Reading a nanobody interface on a phage head-tail connector protein, one round at a time

The target is a gp6-like head-tail connector protein from a Bacillota phage, possibly one domain of it. Proteins of this family help join the phage capsid to its tail. The binder is a nanobody, numbered sequentially along the chain shown.

Target sequence: MIVSLAEAKEWLTVDYDDKDNDIQLLCDSAEAYLFNATGITFDNTNPLAKLYCRVLITDWFDNNGLMTDKVSEKARFSLQSIMLQLQYSYTVDTTTTTGV

Starting binder sequence: QVQLQESGGGLVQAGDSLRLSCTTSGSTSSIFGTGWFRQAPGEEREFGASISRLGGTLYADSVKGRFTISRDNAKNTVYLQMNSLKAEDTAVYYCAALTPIGGNDEEYYDYWGQGTQVTVSS

Co-folded model of the target and the binder:
């Protein structure tokens, strides 16, 4: 799990529970998108994985949550930048943290 | 501007192996992965396998254990090794460049090759 419901609600400035199921779907969808883009299962310790998910969740939510598989052009640009950084930091971190 | 070119298709017998190649050219720094899709006659195009720039691999259930995707970055080439081929694997195989927006839906692949025919006779 990369993003909890509580974190997503905090990011979206949502303090009510009416949309909990919808927001949870956005969290699950964002994690699935990152998995399908990378083939890697991330967790909540990778800040770039969280940022990738935040961009998707915020973009989908701001579009009234109607199209979980649609992404705005502004979001596409941000995701490209995040993916380039993630590629770099992932390979460095995994080689240094897996020691003997 | 990214161009993808498949090669290695052909006619084989059931049980045979075949290796497809996908060579990319152009603005390859913007490619976040390479995937293989296939389309049998009268069917929709379906996901087969992908490999990302992080090295993660994904396989459709129908090909797991039989197909292996790999990458040679020096040659800008992605390979699909297809073992234990079956008649149901007969299709046109397309390689495609993955966008940074993940999905196993073809909508999230921006650039496509022309396709290469694989025919498996029983």
């Amino acid at each position: 799990m990369i993003v909890s419901l509580a974190e997503a609600k905090e990011w979206l400035t949502v303090d009510y529970d009416d949309k909990d199921n919808d927001i949870q779907l956005l969290c699950d969808s964002a994690e699935a998108y990152l998995f399908n883009a990378t083939g890697i299962t991330f967790d909540n310790t990778n800040p770039l994985a969280k940022l990738y998910c935040r961009v998707l969740i915020t973009d989908w939510f701001d579009n009234n949550g109607l199209m979980t598989d649609k992404v705005s052009e502004k979001a596409r640009f941000s995701l490209q930048s995040i993916m380039l950084q993630l590629q770099y930091s992932y390979t460095v971190d995994t080689t240094t943290t897996t020691g003997v | 501007q990214v161009q993808l070119q498949e090669s290695g298709g052909g006619l084989v017998q059931a049980g045979d192996s075949l290796r497809l190649s996908c060579t990319t050219s152009g603005s390859t720094s913007s490619i976040f992965g390479t995937g293989w899709f296939r389309q049998a006659p009268g069917e929709e195009r379906e996901f087969g396998a992908s490999i990302s720039r992080l090295g993660g691999t994904l396989y459709a259930d129908s090909v797991k254990g039989r197909f292996t995707i790999s990458r040679d970055n020096a040659k800008n080439t992605v390979y699909l090794q297809m073992n234990s081929l079956k008649a149901e694997d007969t299709a046109v195989y397309y390689c495609a460049a993955l966008t940074p927006i993940g999905g196993n839906d073809e909508e999230y692949y921006d650039y496509w090759g022309q396709g290469t025919q694989v025919t498996v006779s029983s």

The site is mostly helical. Target residues Y33 to T38 form one stretch, with G39, I40 and F42 in the loop after it, and a long helix supplies E73, R76, L79, Q80, M83, L84, Q87 and Y90. It is a greasy surface edged with charge: R76 is positive, E73 and nearby D69 negative.

In the starting binder, CDR1 places F32 against Q80, M83 and L84 of the target. In CDR2, L54 covers T38, I40, Q87 and Y90, while S52 hydrogen-bonds to the backbone of T38. In CDR3, I101 sits among Y33, V71, R76 and L79, and D110 forms a salt bridge with R76. All structures and outcomes here are computed from modelled interfaces; nothing was measured at the bench.

Each round mutates the working design, meaning the best one so far.

1. L58→V, in CDR2. The mutant is superior by the score and becomes the working design. L58 touches F35, N36 and G39 of the target; the smaller V58 keeps only F35. Elsewhere, binder F32 gains Q87 and the backbone of G102 gains a hydrogen bond to N36, while Y108 loses its hydrogen bond to Y33. E107 also no longer sits close to D69, a pairing of like charges. Easing that repulsion may help, but the contacts don't fully account for the gain.

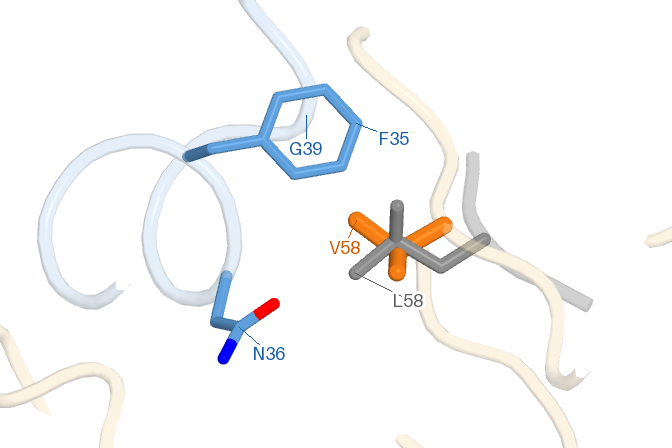
L58→V on the binder, with the old side chain in gray, the new one in orange and target residues F35, N36 and G39 in blue. These views use one predicted model apiece and draw its polar contacts as dashes; the text counts only contacts that most of the models share.

2. G55→N + G56→M, neighbors in CDR2. The pair scores far below the working design, which is kept. G55 has no steady target contact, and G56 lies lightly against T38, G39 and I40. With both replaced, the model finds no dependable placement for either residue. Side chains may simply be too bulky where glycine sits this close to the target, though the round can't separate the two mutations.

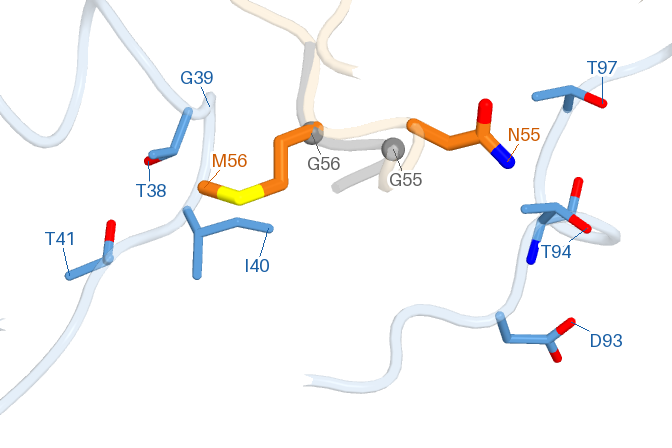
G55→N and G56→M, laid onto the earlier design's pose, with target residues T38, G39, I40, T41, D93, T94 and T97.

3. L54→I + V58→Y in CDR2, and Y108→D in CDR3. Together they are computed to be strongly unfavorable, so the working design is unchanged. Before, L54 covers T38, I40, Q87 and Y90, V58 touches F35, and Y108 rests on Y33 and hydrogen-bonds to the backbone of D69. Afterward none of the three has a trustworthy position. Three simultaneous changes leave the cause open.

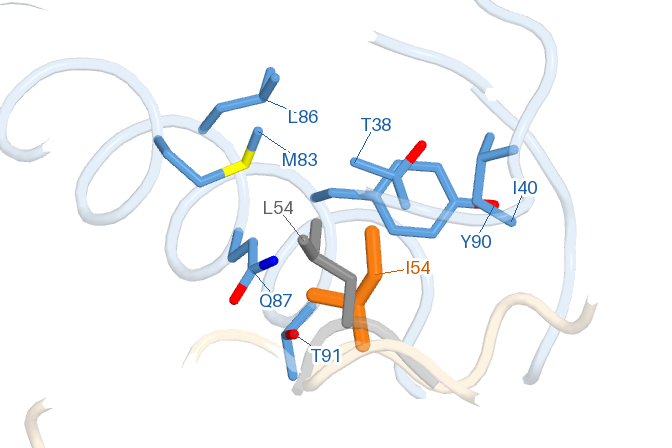
L54→I, with target residues T38, I40, M83, L86, Q87, Y90 and T91.

4. F32→W in CDR1, with S50→P + V58→I in CDR2. This triple is far inferior by the score and is dropped. F32 lies against Q80, M83, L84 and Q87, S50 lightly meets N36, and V58 touches F35. The modelled replacements have no reliable pose. Tryptophan is larger than phenylalanine and may not fit the same space, but proline or isoleucine could equally be at fault.

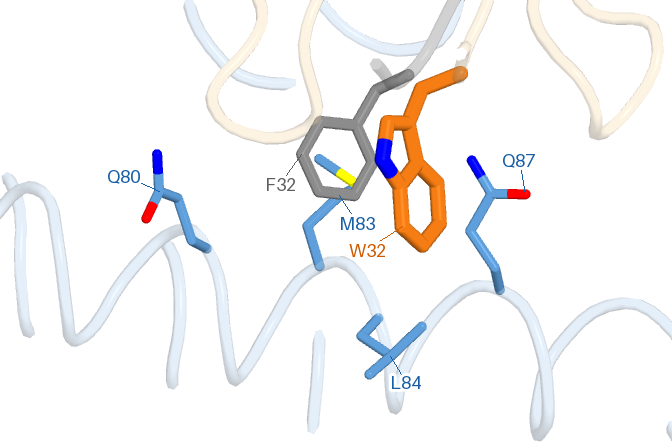
F32→W, with target residues Q80, M83, L84 and Q87.

5. L54→M in CDR2, with D105→N in CDR3. The double mutant scores above the working design and replaces it. M54 keeps all of L54's contacts, T38, I40, Q87 and Y90, and adds F42. D105 is a negative charge close to the target's negative D69; neutral N105 removes that clash and makes no steady contact of its own. Either change could plausibly help, and the round doesn't say which does.

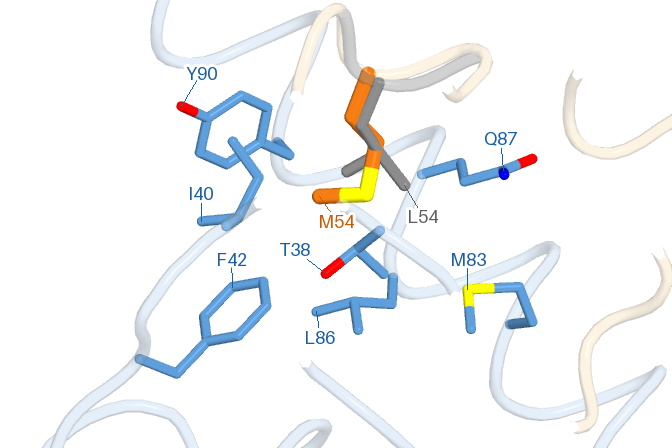
L54→M, with target residues T38, I40, F42, M83, L86, Q87 and Y90.

6. L98→R + I101→R, both in CDR3. The pair is expected to hurt badly, and the working design stays in place. L98 only lightly meets A37, while I101 lies against Y33, V71 and R76. Neither arginine is placed with any confidence. Two new positive charges near the target's R76, with no added negative charge to offset them, are a likely burden.

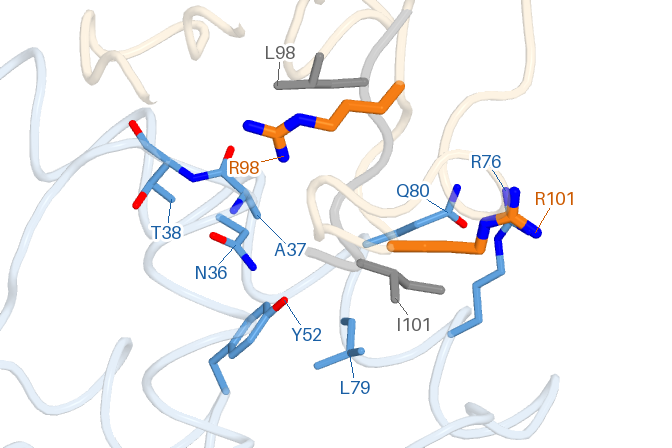
L98→R and I101→R, laid onto the earlier design's pose, with target residues N36, A37, T38, Y52, R76, L79 and Q80.

7. I101→R + Y108→D, again in CDR3. By the score this is far inferior, so it isn't carried forward. R101 gives up I101's contacts with Y33 and V71 and sits against R76, a like charge, although its backbone hydrogen-bonds to Y52. D108 makes only slight contact with Y33 and forms no salt bridge. P100 also loses its backbone hydrogen bond to Y52 and its contact with L79. An unrelieved positive pair at R101 and R76 probably contributes.

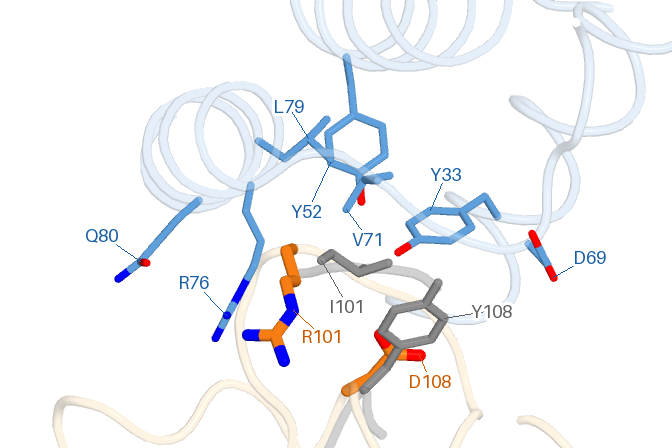
I101→R and Y108→D, with target residues Y33, Y52, D69, V71, R76, L79 and Q80.

8. L98→R + I101→R + Y108→D, the two previous combinations merged. The triple is superior by the score and becomes the working design. R98's side chain now hydrogen-bonds to the backbone of A37 and rests on that residue. R101 forms a salt bridge with E73 and touches Q80, and its backbone hydrogen-bonds to R76, though its charge still sits near R76's. D108 makes a salt bridge with R76. M54 gains L86 and P100 gains L84, while P100 loses L79 and Y52. Since each pair tested without the third change fails, R98 and D108 appear to depend on each other's company here, perhaps because the charges now balance better.

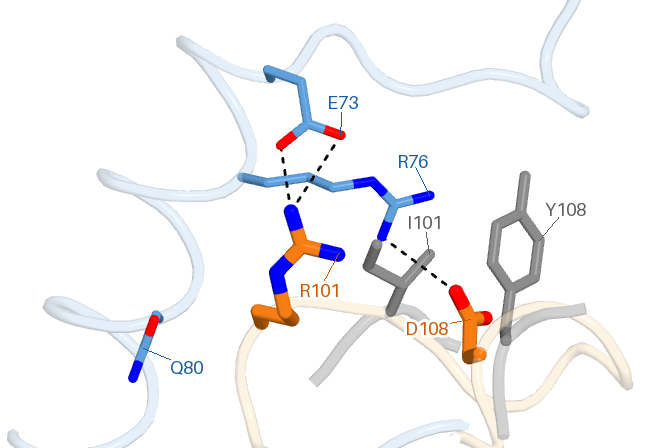
I101→R and Y108→D, with the old binder laid onto the new pose and target residues E73, R76 and Q80.

9. S50→D in CDR2, with R98→M + R101→Y in CDR3. The combination scores far below the working design and goes no further. S50 lightly meets N36; R98 holds the backbone of A37; R101 pairs with E73. None of the substitutes settles into a credible position. Methionine can't replace the charge and hydrogen bond of R98, which may matter, but three changes are mixed together.

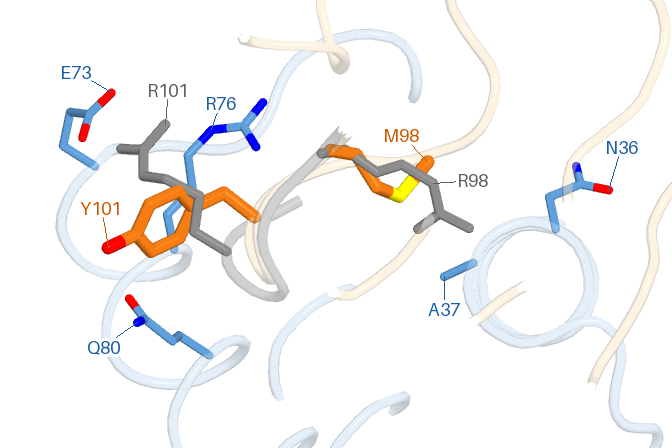
R98→M and R101→Y, laid onto the earlier design's pose, with target residues N36, A37, E73, R76 and Q80.

10. M54→L + G56→Y in CDR2, with R101→Y in CDR3. This is computed to be highly unfavorable, and the working design holds. M54 spans T38, I40, F42, L86, Q87 and Y90, and G56 lies close to T38, G39 and I40. The model cannot place the new residues reliably. A large tyrosine in G56's tight spot is a reasonable suspect, though not an isolated one.

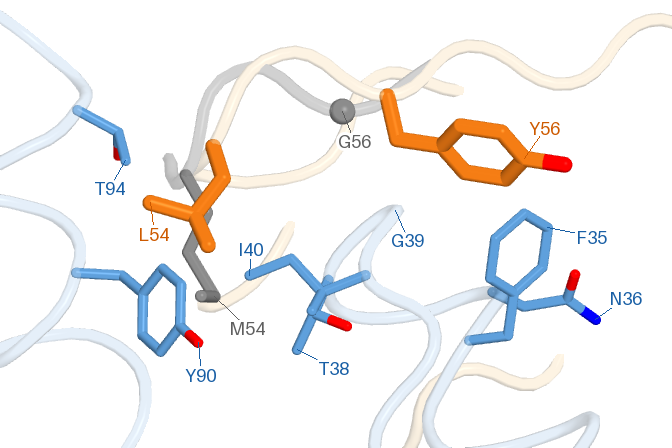
M54→L and G56→Y, with target residues F35, N36, T38, G39, I40, Y90 and T94.

11. M54→Q, alone in CDR2. The single mutation is far inferior by the score and is rejected. Of M54's six target contacts, Q54 retains only Q87, and F32 loses T38 as well. The side chains are similar in length, so the likely problem is polarity: glutamine's amide is poorly suited to a patch containing I40, F42 and L86.

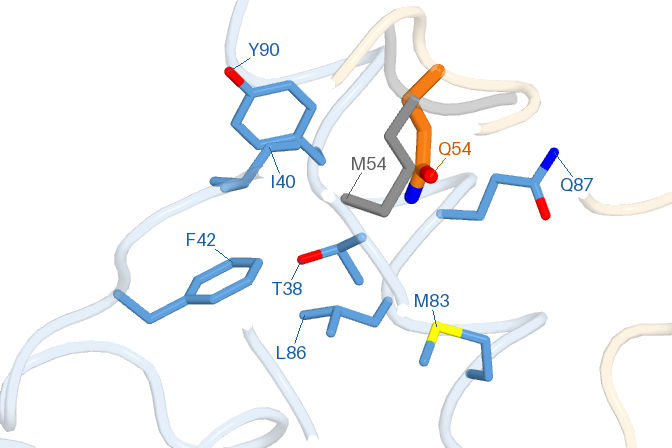
M54→Q, with target residues T38, I40, F42, M83, L86, Q87 and Y90.

12. S50→M + S52→L, both in CDR2. The pair is expected to hurt severely, leaving the working design as it was. S50 is in light contact with N36, while S52's side chain hydrogen-bonds to the backbone of T38. Neither new residue has a dependable modelled position. Leucine can't make S52's hydrogen bond, a plausible cost, but M50 may also be to blame.

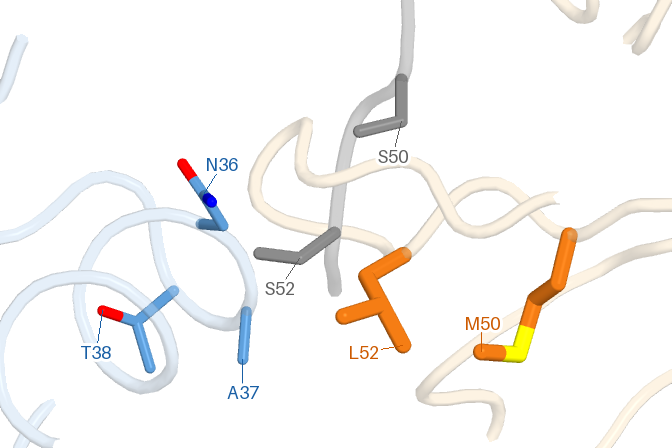
S50→M and S52→L, with target residues N36, A37 and T38.

13. M54→I in CDR2, with R101→L in CDR3. The double mutant scores far below the working design and is set aside. M54 reaches across T38, I40, F42, L86, Q87 and Y90, and R101 pairs with E73. Both replacements lack a convincing pose. Isoleucine is greasy but shorter than methionine, so it may cover less of the patch; the data can't separate that from the change at 101.

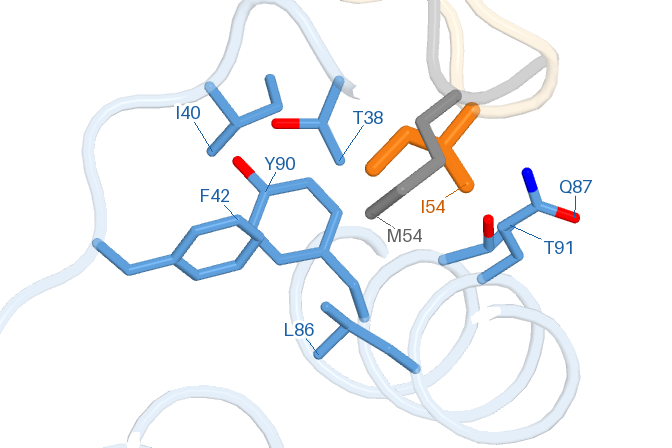
M54→I, with target residues T38, I40, F42, L86, Q87, Y90 and T91.

14. F32→Y in CDR1, with R98→Y + G103→K in CDR3. By the score the triple is far inferior, so none of it is kept. F32 covers T38, M83 and Q87, R98 holds A37, and the backbone of G103 hydrogen-bonds to Y33. All three replacements are left without a reliable placement. Tyrosine adds a polar hydroxyl where F32 meets greasy M83, one possible cost among several.

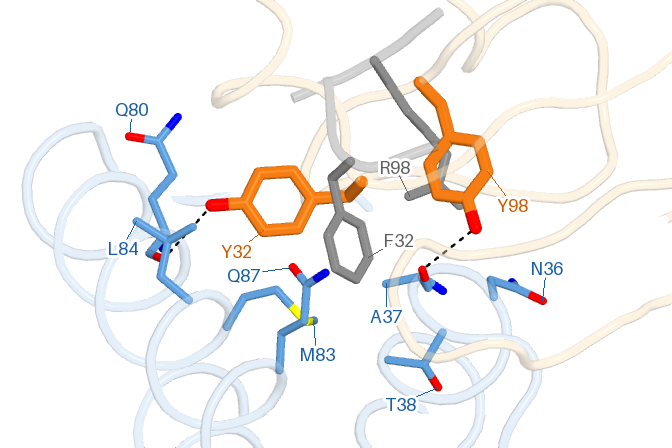
F32→Y and R98→Y, with target residues N36, A37, T38, Q80, M83, L84 and Q87.

15. R101→S, alone in CDR3. The score is about level with the working design, which is retained. S101 gives up the salt bridge with E73 and the backbone hydrogen bond to R76, keeping only contact with Q80. It also removes the positive charge beside R76. That relief may roughly offset what is lost.

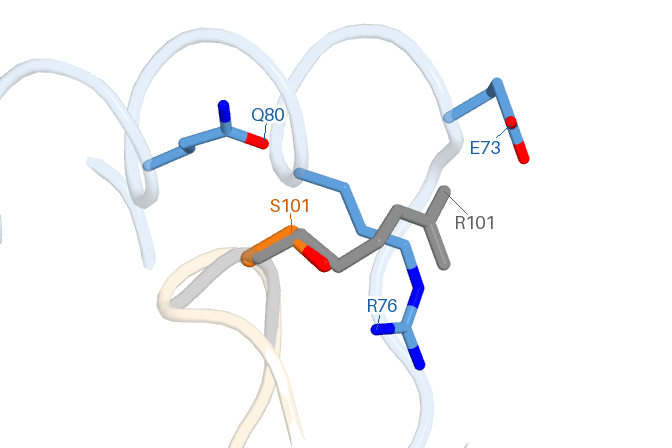
R101→S, with target residues E73, R76 and Q80.

16. S52→N, alone in CDR2. The mutation is computed to be strongly unfavorable and is discarded. N52 still hydrogen-bonds to the backbone of T38 but no longer rests against that residue. Contacts also vanish elsewhere: F32 with T38, V58 with F35, R98 with A37. Asparagine is larger than serine, and the extra bulk may disturb the fit around it.

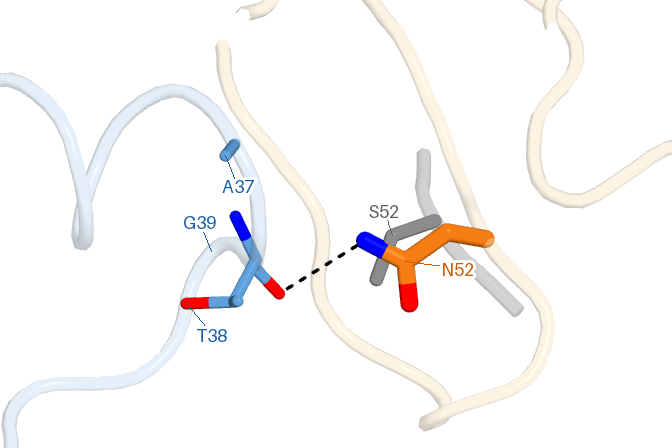
S52→N, with target residues A37, T38 and G39.

17. N104→L, alone in CDR3. It is far inferior by the score, and the working design stands. N104's side chain hydrogen-bonds to the backbone of N36 and rests on that residue; L104 keeps only the resting contact. R101 loses E73 and Q80, and G103 loses its backbone hydrogen bond to Y33. Leucine's side chain cannot hydrogen-bond, which probably explains part of the drop.

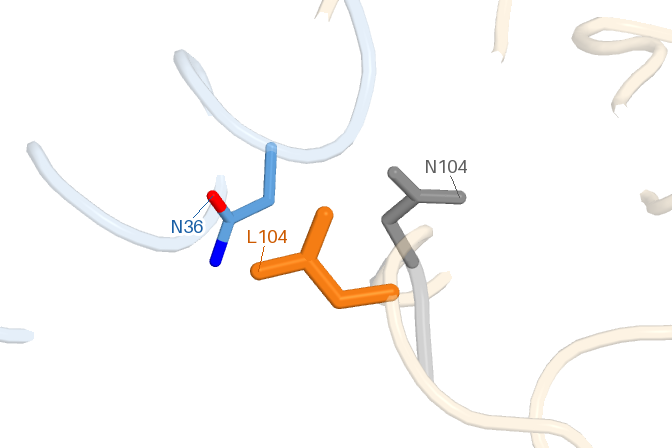
N104→L, with the old binder laid onto the new pose and target residue N36.

The best design is therefore the one from round 8. It carries L54→M, L58→V, L98→R, I101→R, D105→N and Y108→D, and it is far superior to the start by the score. Whether it binds in reality is unknown.

Final binder sequence: QVQLQESGGGLVQAGDSLRLSCTTSGSTSSIFGTGWFRQAPGEEREFGASISRMGGTVYADSVKGRFTISRDNAKNTVYLQMNSLKAEDTAVYYCAARTPRGGNNEEDYDYWGQGTQVTVSS

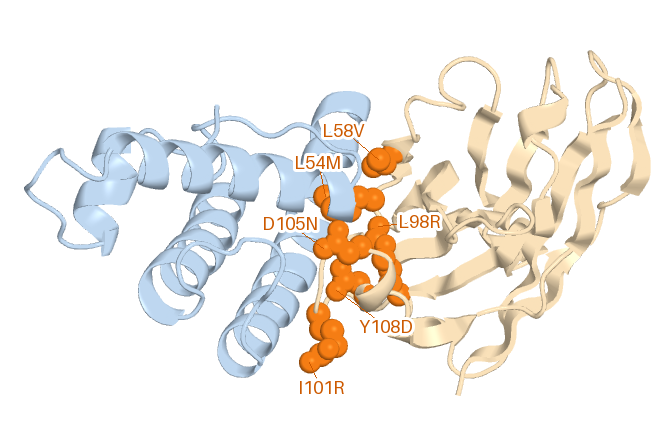
The whole final complex, with the target in pale blue, the binder in pale orange and the side chains that differ from the start as orange spheres.

What does this target want from a binder? The predictions favor a long, greasy, flexible side chain at 54, covering T38, I40, F42, L86, Q87 and Y90. Methionine does this, and glutamine alone fails. At 58, compact valine beats leucine; tyrosine and isoleucine appear only in failed combinations.

Small, hydrogen-bonding S52 suits the backbone of T38, and even asparagine is computed to hurt. N104 should keep its polar side chain for the backbone of N36. F32 is best left alone, as are S50, G55, G56 and G103, but their substitutes were tried only in groups, so that advice is tentative.

Charge needs to be balanced as a set. R98 on A37 and D108 on R76 are favored together with R101, while either one with R101 alone scores far worse. Position 101 itself is more forgiving, since serine does about as well as arginine. Avoid adding positive charge near R76 without a partner, and be wary of negative charge near D69. Avoid polar side chains over the greasy patch, and bulk where a serine or glycine sits close to the target.